# Editing an antibody against the AadA C-terminal domain

The target is an actinomycete protein containing an adenylyltransferase AadA C-terminal domain. Its binding site is a helical surface where charged side chains surround nonpolar patches.

Target sequence: MLADLPHDTRNVLLTLARVWTTLGTGTIVAKDSAADWVLARLAPEHRPVLEFARELYLTTAYADETWPDELKAQVGPHVDEVLTQIRRLHDTLA

Starting antibody Fv: VH: QVQLVQSGAEVKKPGASVKVSCKASGYTFTNNAMHWVRQAPGQGLEWMGYIFPKVGWTKYNEKFKGKATMTSDTSASTAYMELSSLRSDDTAVYYCAREKYPSGLTLDYWGQGTTVTVSS VL: DIVMTQSPSTLSASVGDRVTITCKASQSIEKPLAWYQQKPGKAPKLLISDASTLQSGVPSRFSGSGSGTEFTLTISSLQPDDFATYFCQQHPIFPLTFGQGTKLEIK

Predicted starting complex, target first:
């Protein structure tokens, strides 16, 4: 999944959102609903790339996915934060 | 000490625009999202949206898309909200409020409010 | 949108009383709920986040509890400074929404 980050960016981000939402709620939801749930739990510096990924998911064919350079730079930090939260929640459930 | 100081009261006619300012001090302006909340006379609080000044990212309550435009000037530590095509039901007190960090989406410091009155 | 419904709308009480204000969410919001105090002509003041976490500088007579759909704010012994309107606010789901308010009046 993370190895696909450079070329399948929206799908990786939305899949991580679904992992977090499923651990947090026990419910499997659509990718856009998972993104909304996660967006409300992110610090503001980590929200833009996920909101953009959500918008792409709703509006844009997979082959037409492009990212502004300023958002590309935020993807790594966003993934690190989401993984930290997933690990923290997993450790609480274990 | 964190302080948010808003621009003064405005009286406008229907169809006009107004731009409310919110000058922040006592913290690093770009570290926190700035929210806008309105309160019509005798009414409760209604969330309008936020701007994250570090990158200019905005999120709006769908109700206010096309009505409100949120911007910021990081060199002046100031957030702005512009309301367009004013109507009498836009009469309210408009607050800026800082989002608490890192416990997101609660509002720990508020401006004093700006009364916008829209009348013929 | 998540509707936050407060009860009662108005509460009359005396200094020294224990009071409880209830906030109900139209669907489960888990735990992230905030409480604000607003005095006439003033901006709201954050009292509590995450249902039960007191904001720095808030007197310990204020406490919050709840999860899921039902939340309470309790003032253990009312002081004169506590007569105000109280709002709850849910914060896990956009758009952020507030309860309609509970006015706490002196009896």
């Amino acid at each position: 999944m993370l190895a696909d980050l450079p070329h399948d960016t929206r799908n990786v981000l939305l899949t991580l959102a679904r992992v977090w939402t499923t651990l947090g709620t026990g419910t499997i939801v659509a990718k856009d609903s998972a993104a909304d749930w996660v967006l409300a739990r992110l610090a503001p510096e980590h929200r833009p790339v996920l909101e953009f990924a959500r918008e792409l998911y709703l509006t844009t064919a997979y082959a037409d996915e492009t990212w502004p350079d300023e958002l590309k730079a935020q993807v790594g930090p966003h993934v690190d934060e989401v993984l930290t939260q997933i690990r923290r929640l997993h450790d609480t459930l274990a | 000490q964190v302080q948010l100081v808003q621009s003064g009261a405005e009286v406008k006619k229907p169809g006009a625009s107004v731009k409310v300012s919110c000058k922040a001090s006592g913290y690093t302006f770009t570290n926190n999202a700035m929210h806008w909340v309105r309160q019509a006379p005798g009414q409760g609080l209604e969330w309008m949206g936020y701007i994250f000044p570090k990158v200019g990212w905005t999120k709006y309550n769908e109700k206010f898309k096309g009505k409100a435009t949120m911007t910021s000037d990081t060199s002046a530590s100031t957030a702005y909200m512009e309301l367009s095509s004013l109507r009498s039901d836009d009469t309210a007190v408009y607050y800026c409020a800082r989002e608490k960090y890192p416990s997101g989406l609660t509002l720990d410091y508020w401006g004093q409010g700006t009364t916008v009155t829209v009348s013929s | 949108d998540i509707v936050m419904t407060q009860s009662p709308s108005t509460l009359s009480a005396s200094v020294g009383d224990r009071v409880t204000i209830t906030c109900k969410a139209s669907q489960s919001i888990e735990k992230p709920l905030a409480w604000y105090q607003q005095k006439p002509g003033k901006a709201p003041k954050l009292l509590i986040s995450d249902a039960s976490t007191l904001q720095s500088g808030v007197p310990s007579r204020f406490s919050g509890s709840g999860s899921g759909t039902e939340f309470t704010l309790t003032i253990s012994s009312l002081q004169p400074d506590d007569f105000a309107t109280y709002f709850c606010q849910q914060h896990p789901i956009f758009p952020l929404t507030f309860g309609q308010g509970t006015k706490l009046e002196i009896k």

All structures and binding effects here come from computation rather than experiment. Residues are numbered sequentially along each chain. Each variant is built on and compared with the reference, the best design so far.

## Light-chain F94L

Light-chain Phe94 rests against target Leu39 and Ala40. With F94L, the resulting antibody is predicted to bind far more loosely than the reference. No reliable pose emerges, but leucine may be too small to cover this patch. Phe94 stays.

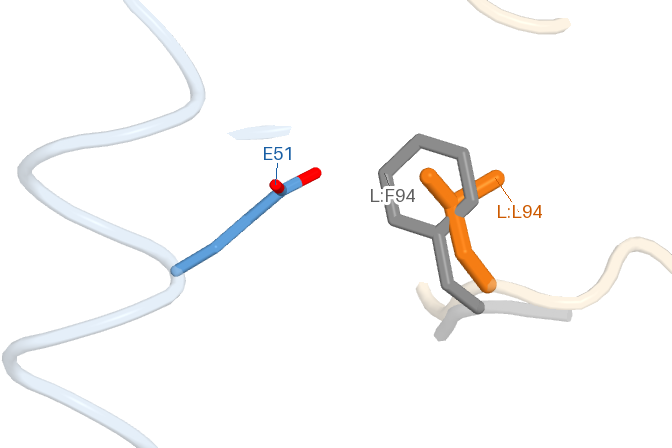
Light-chain F94L near target Glu51, with the old binder overlaid on the new pose (old side chain gray, new orange, target residues blue). Each close-up shows one of several predicted models, with close polar atoms joined by dashes; the text counts only contacts that most of the models share.

## Light-chain P92D

Light-chain Pro92 makes a backbone hydrogen bond to target Arg41. P92D is a large predicted gain and enters the reference. Aspartate keeps that bond and adds a salt bridge to Arg41, while light-chain Ile93 now meets target Asp36. The added polar contact probably helps.

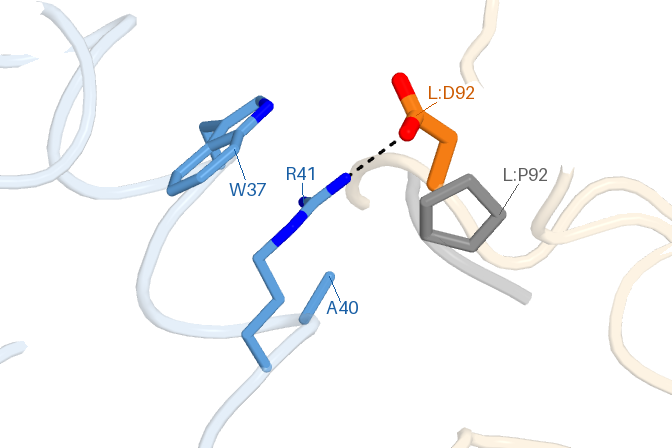
Light-chain P92D with target Trp37, Ala40 and Arg41.

## Light-chain F94W

Light-chain Phe94 covers target Leu39 and Ala40. F94W is expected to leave binding about as tight, so Phe94 remains. Tryptophan keeps both contacts and reaches target Asp36, which light-chain Ile93 releases. Either ring seems to suit the patch.

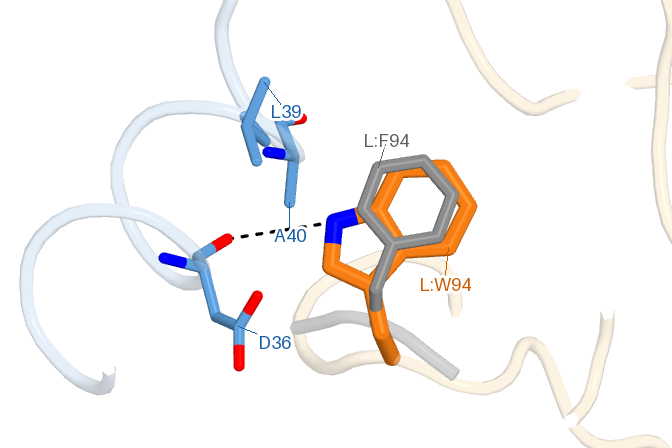
Light-chain F94W with target Asp36, Leu39 and Ala40.

## Heavy-chain W57D

Heavy-chain Trp57 lies against target Pro48, Glu51, Phe52 and Leu71. In the W57D variant, the modelled interaction is greatly weakened, and the edit is dropped. The pose is uncertain, but Glu51 may repel the new negative charge.

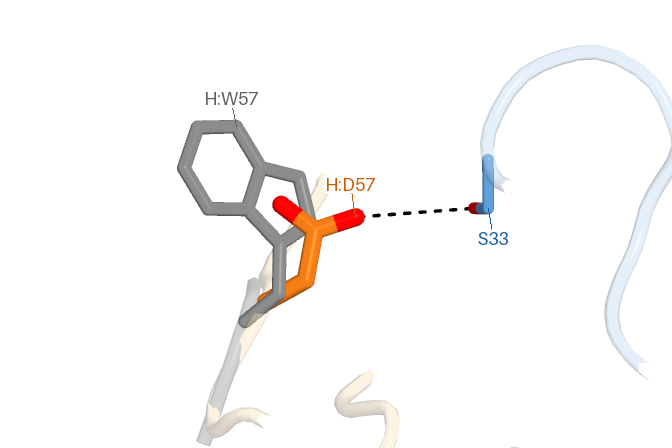
Heavy-chain W57D near target Ser33, with the old binder overlaid on the new pose.

## Heavy-chain F52K

Heavy-chain Phe52 contacts target Pro44 and Glu45. F52K leaves the antibody a far weaker predicted binder and is discarded. Its placement is unreliable; a flexible, charged lysine plausibly cannot replace a ring lying against proline.

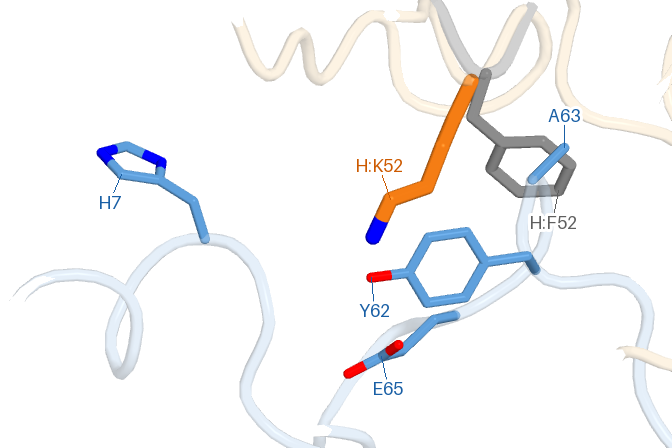
Heavy-chain F52K near target His7, Tyr62, Ala63 and Glu65, with the old binder overlaid on the new pose.

## Heavy-chain N31S and light-chain H91W

Heavy-chain Asn31 has no steady target contact, and light-chain His91 grazes target Ala40. Together, N31S and H91W give a tighter predicted binder, and both are carried forward.

Neither position gains contacts. Elsewhere, heavy-chain Lys59 forms a salt bridge with target Asp36 but nears the like-charged Arg54, and heavy-chain Glu62 approaches target Glu55. These mixed changes do not clearly explain the gain, and neither edit can be credited alone.

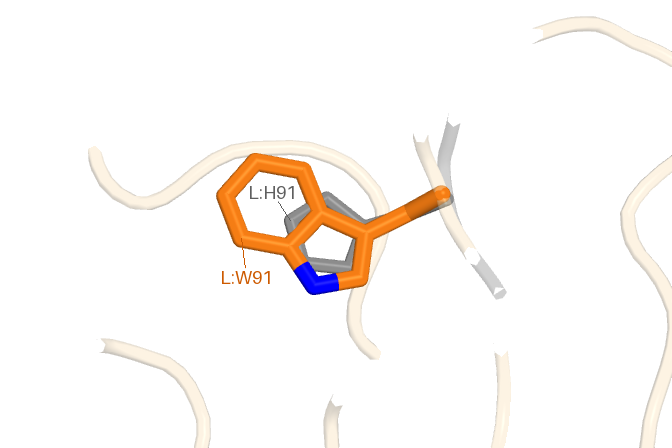
Light-chain H91W, with no target residue close enough to draw.

## Light-chain W91Y

Light-chain Trp91 only brushes target Ala40. W91Y is computed to be roughly binding-neutral, so Trp91 stays. Tyrosine touches Ala40 just as lightly, which may explain why the choice between these rings matters little.

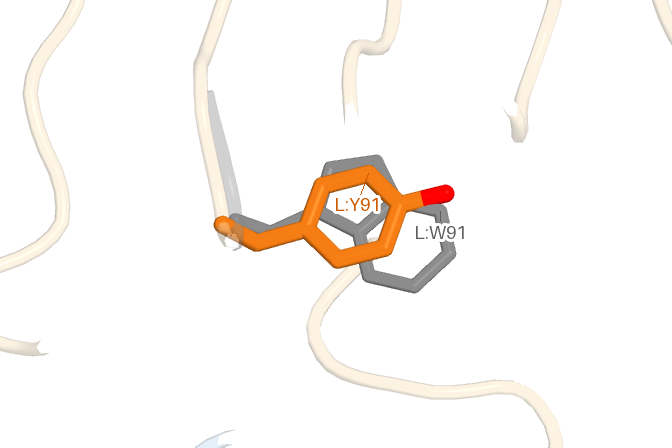
Light-chain W91Y, with no target residue near enough to show.

## Light-chain P32Y

Light-chain Pro32 makes no lasting target contact. P32Y is expected to leave the antibody binding about as tightly and is not kept. Tyrosine leans on target Arg41, but an extra contact need not bring an advantage.

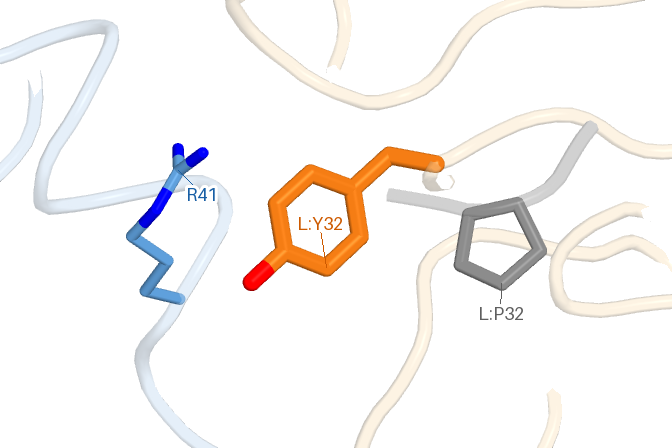
Light-chain P32Y with target Arg41.

## Heavy-chain L105Y and light-chain F94Y

Heavy-chain Leu105 touches target Ala40, while light-chain Phe94 covers target Asp36, Leu39 and Ala40. With L105Y and F94Y, the modelled interaction is much weakened, and both are dropped. No dependable pose results. Added bulk and hydroxyl groups may fit poorly around Ala40, though either edit could be responsible.

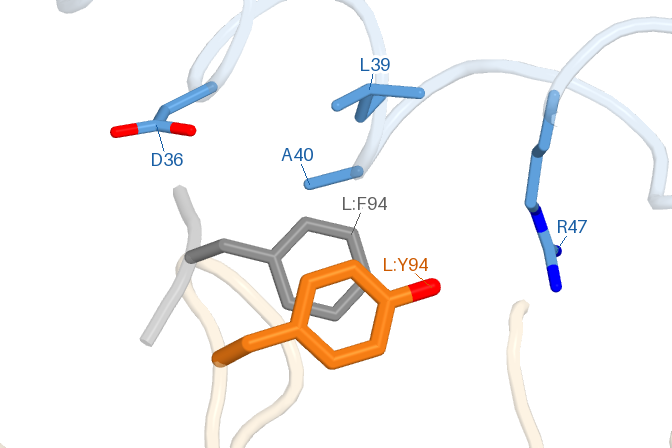
Light-chain F94Y with target Asp36, Leu39, Ala40 and Arg47.

## Light-chain D92L

Light-chain Asp92 holds target Arg41 through a salt bridge and a backbone hydrogen bond. D92L leaves a weaker predicted binder, so Asp92 stays. Leucine loses both interactions and merely skims target Asp36, Trp37, Ala40 and Arg41. Such light contact probably cannot replace polar bonds.

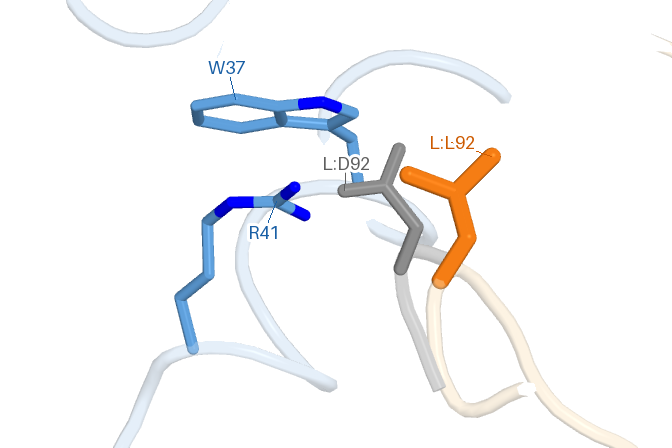
Light-chain D92L with target Trp37 and Arg41.

## Heavy-chain E99Q and L105N

Heavy-chain Glu99 forms a salt bridge with target Arg47, and heavy-chain Leu105 sits on target Ala40. Combining E99Q and L105N yields a far looser predicted binder, which is set aside. Its pose is unresolved. The pair removes both a charge and a nonpolar side chain, and their effects cannot be separated.

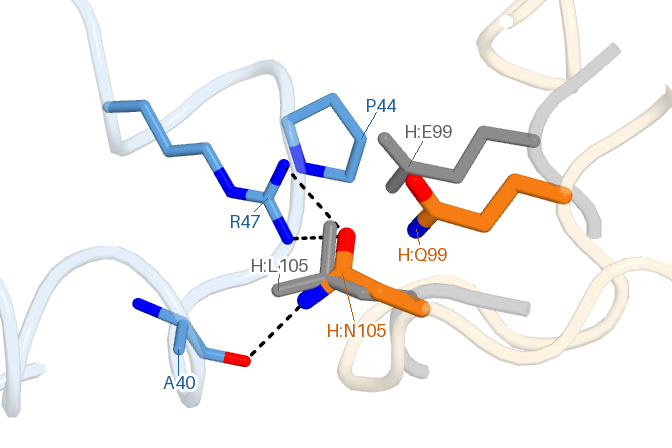
Heavy-chain E99Q and L105N with target Ala40, Pro44 and Arg47.

## Light-chain D92E

Light-chain Asp92 pairs with target Arg41. D92E is essentially neutral for predicted binding, and the reference stands. Glutamate keeps the salt bridge and backbone hydrogen bond, and also rests on and hydrogen-bonds to target Trp37. There appears to be room for either acid.

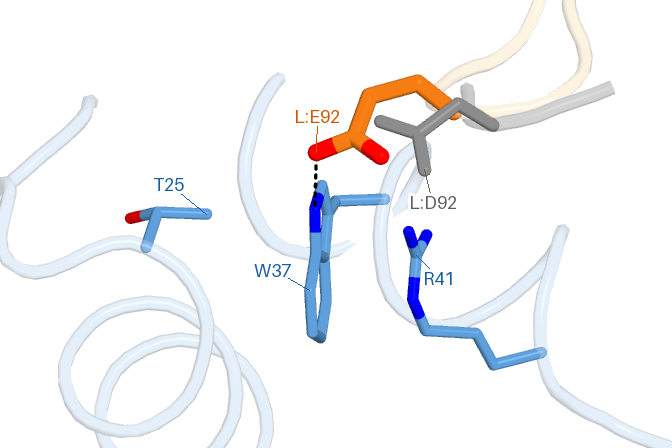
Light-chain D92E with target Thr25, Trp37 and Arg41.

## Heavy-chain L105R

Heavy-chain Leu105 makes a nonpolar contact with target Ala40. L105R is expected to leave binding far less tight and is rejected. Arginine still touches Ala40 and hydrogen-bonds to the target backbone at Ala40 and Leu42, but its charge lies near target Arg47. Repulsion probably outweighs the new bonds.

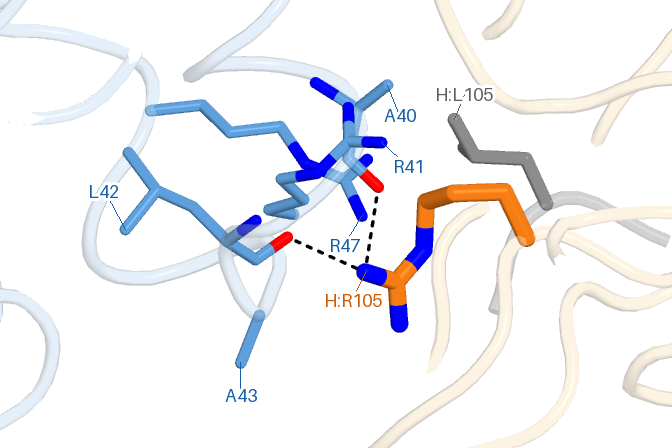
Heavy-chain L105R with target Ala40, Leu42 and Arg47.

## Heavy-chain Y101R

Heavy-chain Tyr101 lies against target Pro44. In the Y101R variant, the computed interaction is weakened, so Tyr101 remains. Arginine still meets Pro44 and forms a salt bridge with target Glu45. The ring's fit against proline may be worth more than that charge pair.

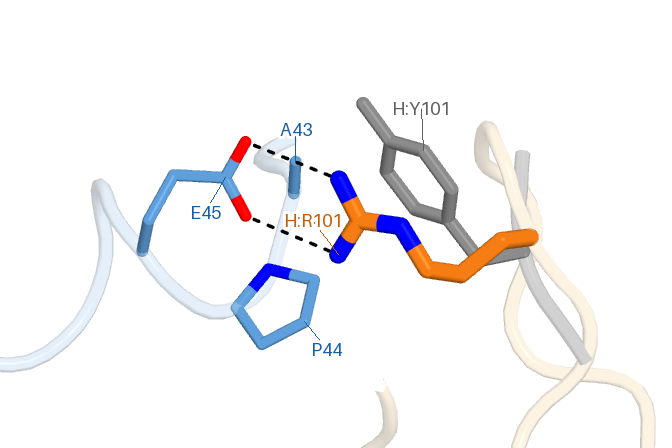
Heavy-chain Y101R with target Ala43, Pro44 and Glu45.

## Light-chain D92Y

Light-chain Asp92 offers its negative charge to target Arg41. D92Y leaves an about equally good predicted binder and is not adopted. Tyrosine loses the salt bridge but keeps the backbone hydrogen bond, and adds packing and a hydrogen bond with target Trp37. Since aspartate, glutamate and tyrosine fare better than proline or leucine, a polar side-chain contact seems to matter more than charge itself.

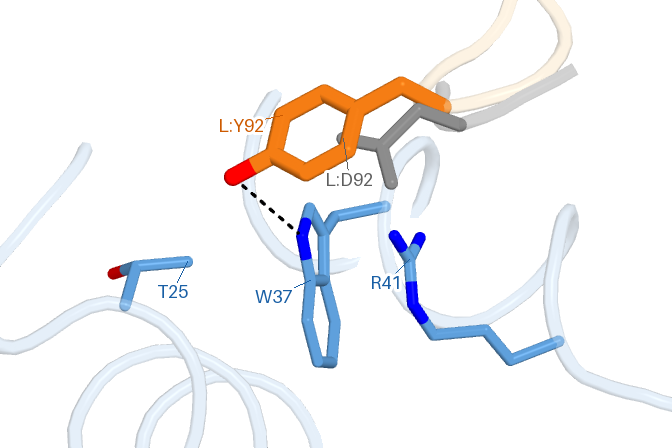
Light-chain D92Y with target Thr25, Trp37 and Arg41.

## Heavy-chain W57S

Heavy-chain Trp57 spans target Pro48, Glu51, Phe52 and Leu71. W57S produces a tighter predicted binder, which becomes the reference. Serine touches only Pro48, so the contacts do not explain the gain. The result does suggest that W57D suffers from its charge more than from losing the ring.

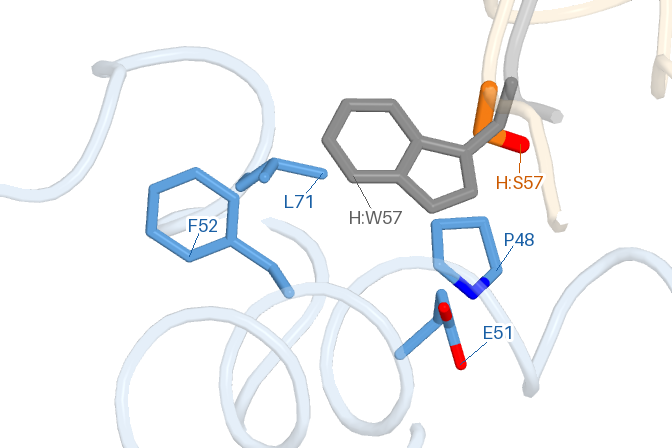
Heavy-chain W57S with target Pro48, Glu51, Phe52 and Leu71.

## Heavy-chain E99D and light-chain I93F

Heavy-chain Glu99 pairs with target Arg47, and light-chain Ile93 nestles against target Asp36 and Trp37. E99D with I93F is a large predicted loss, and neither is kept. The complex has no trustworthy pose. The shorter acid might miss Arg47, or the ring might crowd the helix.

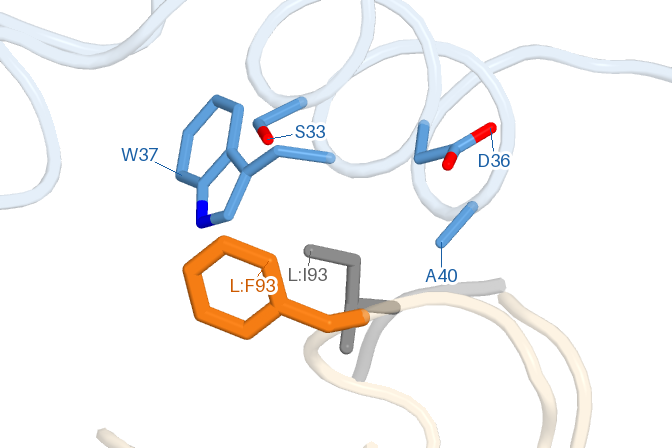
Light-chain I93F with target Ser33, Asp36, Trp37 and Ala40.

## Heavy-chain F52Y

Heavy-chain Phe52 rests on target Pro44 and Glu45. F52Y is expected to leave binding about as tight, so Phe52 stays. Tyrosine preserves both contacts, which, set beside the lysine result, suggests that the ring is what counts.

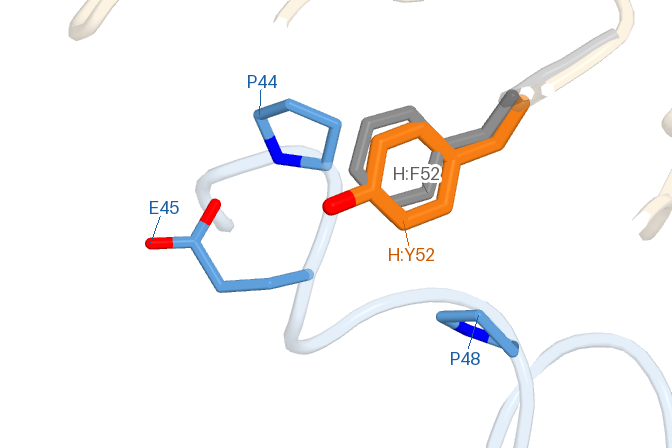
Heavy-chain F52Y with target Pro44, Glu45 and Pro48.

## The resulting design

The best design carries heavy-chain N31S and W57S with light-chain H91W and P92D. It is predicted to bind far better than the start, with a confidently modelled interface.

Final sequence: VH: QVQLVQSGAEVKKPGASVKVSCKASGYTFTSNAMHWVRQAPGQGLEWMGYIFPKVGSTKYNEKFKGKATMTSDTSASTAYMELSSLRSDDTAVYYCAREKYPSGLTLDYWGQGTTVTVSS VL: DIVMTQSPSTLSASVGDRVTITCKASQSIEKPLAWYQQKPGKAPKLLISDASTLQSGVPSRFSGSGSGTEFTLTISSLQPDDFATYFCQQWDIFPLTFGQGTKLEIK

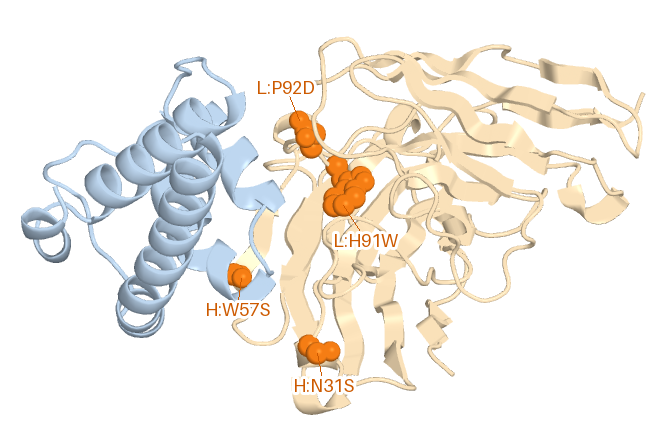
The final complex, with the target pale blue, the binder pale orange and side chains differing from the start as orange spheres.

## What this target wants

The predictions favor aromatic rings at heavy-chain 52 and 101 against target Pro44, and phenylalanine or tryptophan at light-chain 94 over target Leu39 and Ala40. Light-chain 92 does best with a polar side chain that engages target Arg41 or Trp37. Heavy-chain 105 favors leucine over arginine, and heavy-chain 57 favors small, neutral serine.

Heavy-chain Glu99, opposite target Arg47, and light-chain Ile93 appear worth keeping, although both are edited only alongside another position. Likewise, heavy-chain N31S and light-chain H91W are supported only as a pair.

The predictions argue against positive charge at heavy-chain 52, 101 or 105, aspartate at heavy-chain 57, proline or leucine at light-chain 92, and leucine at light-chain 94.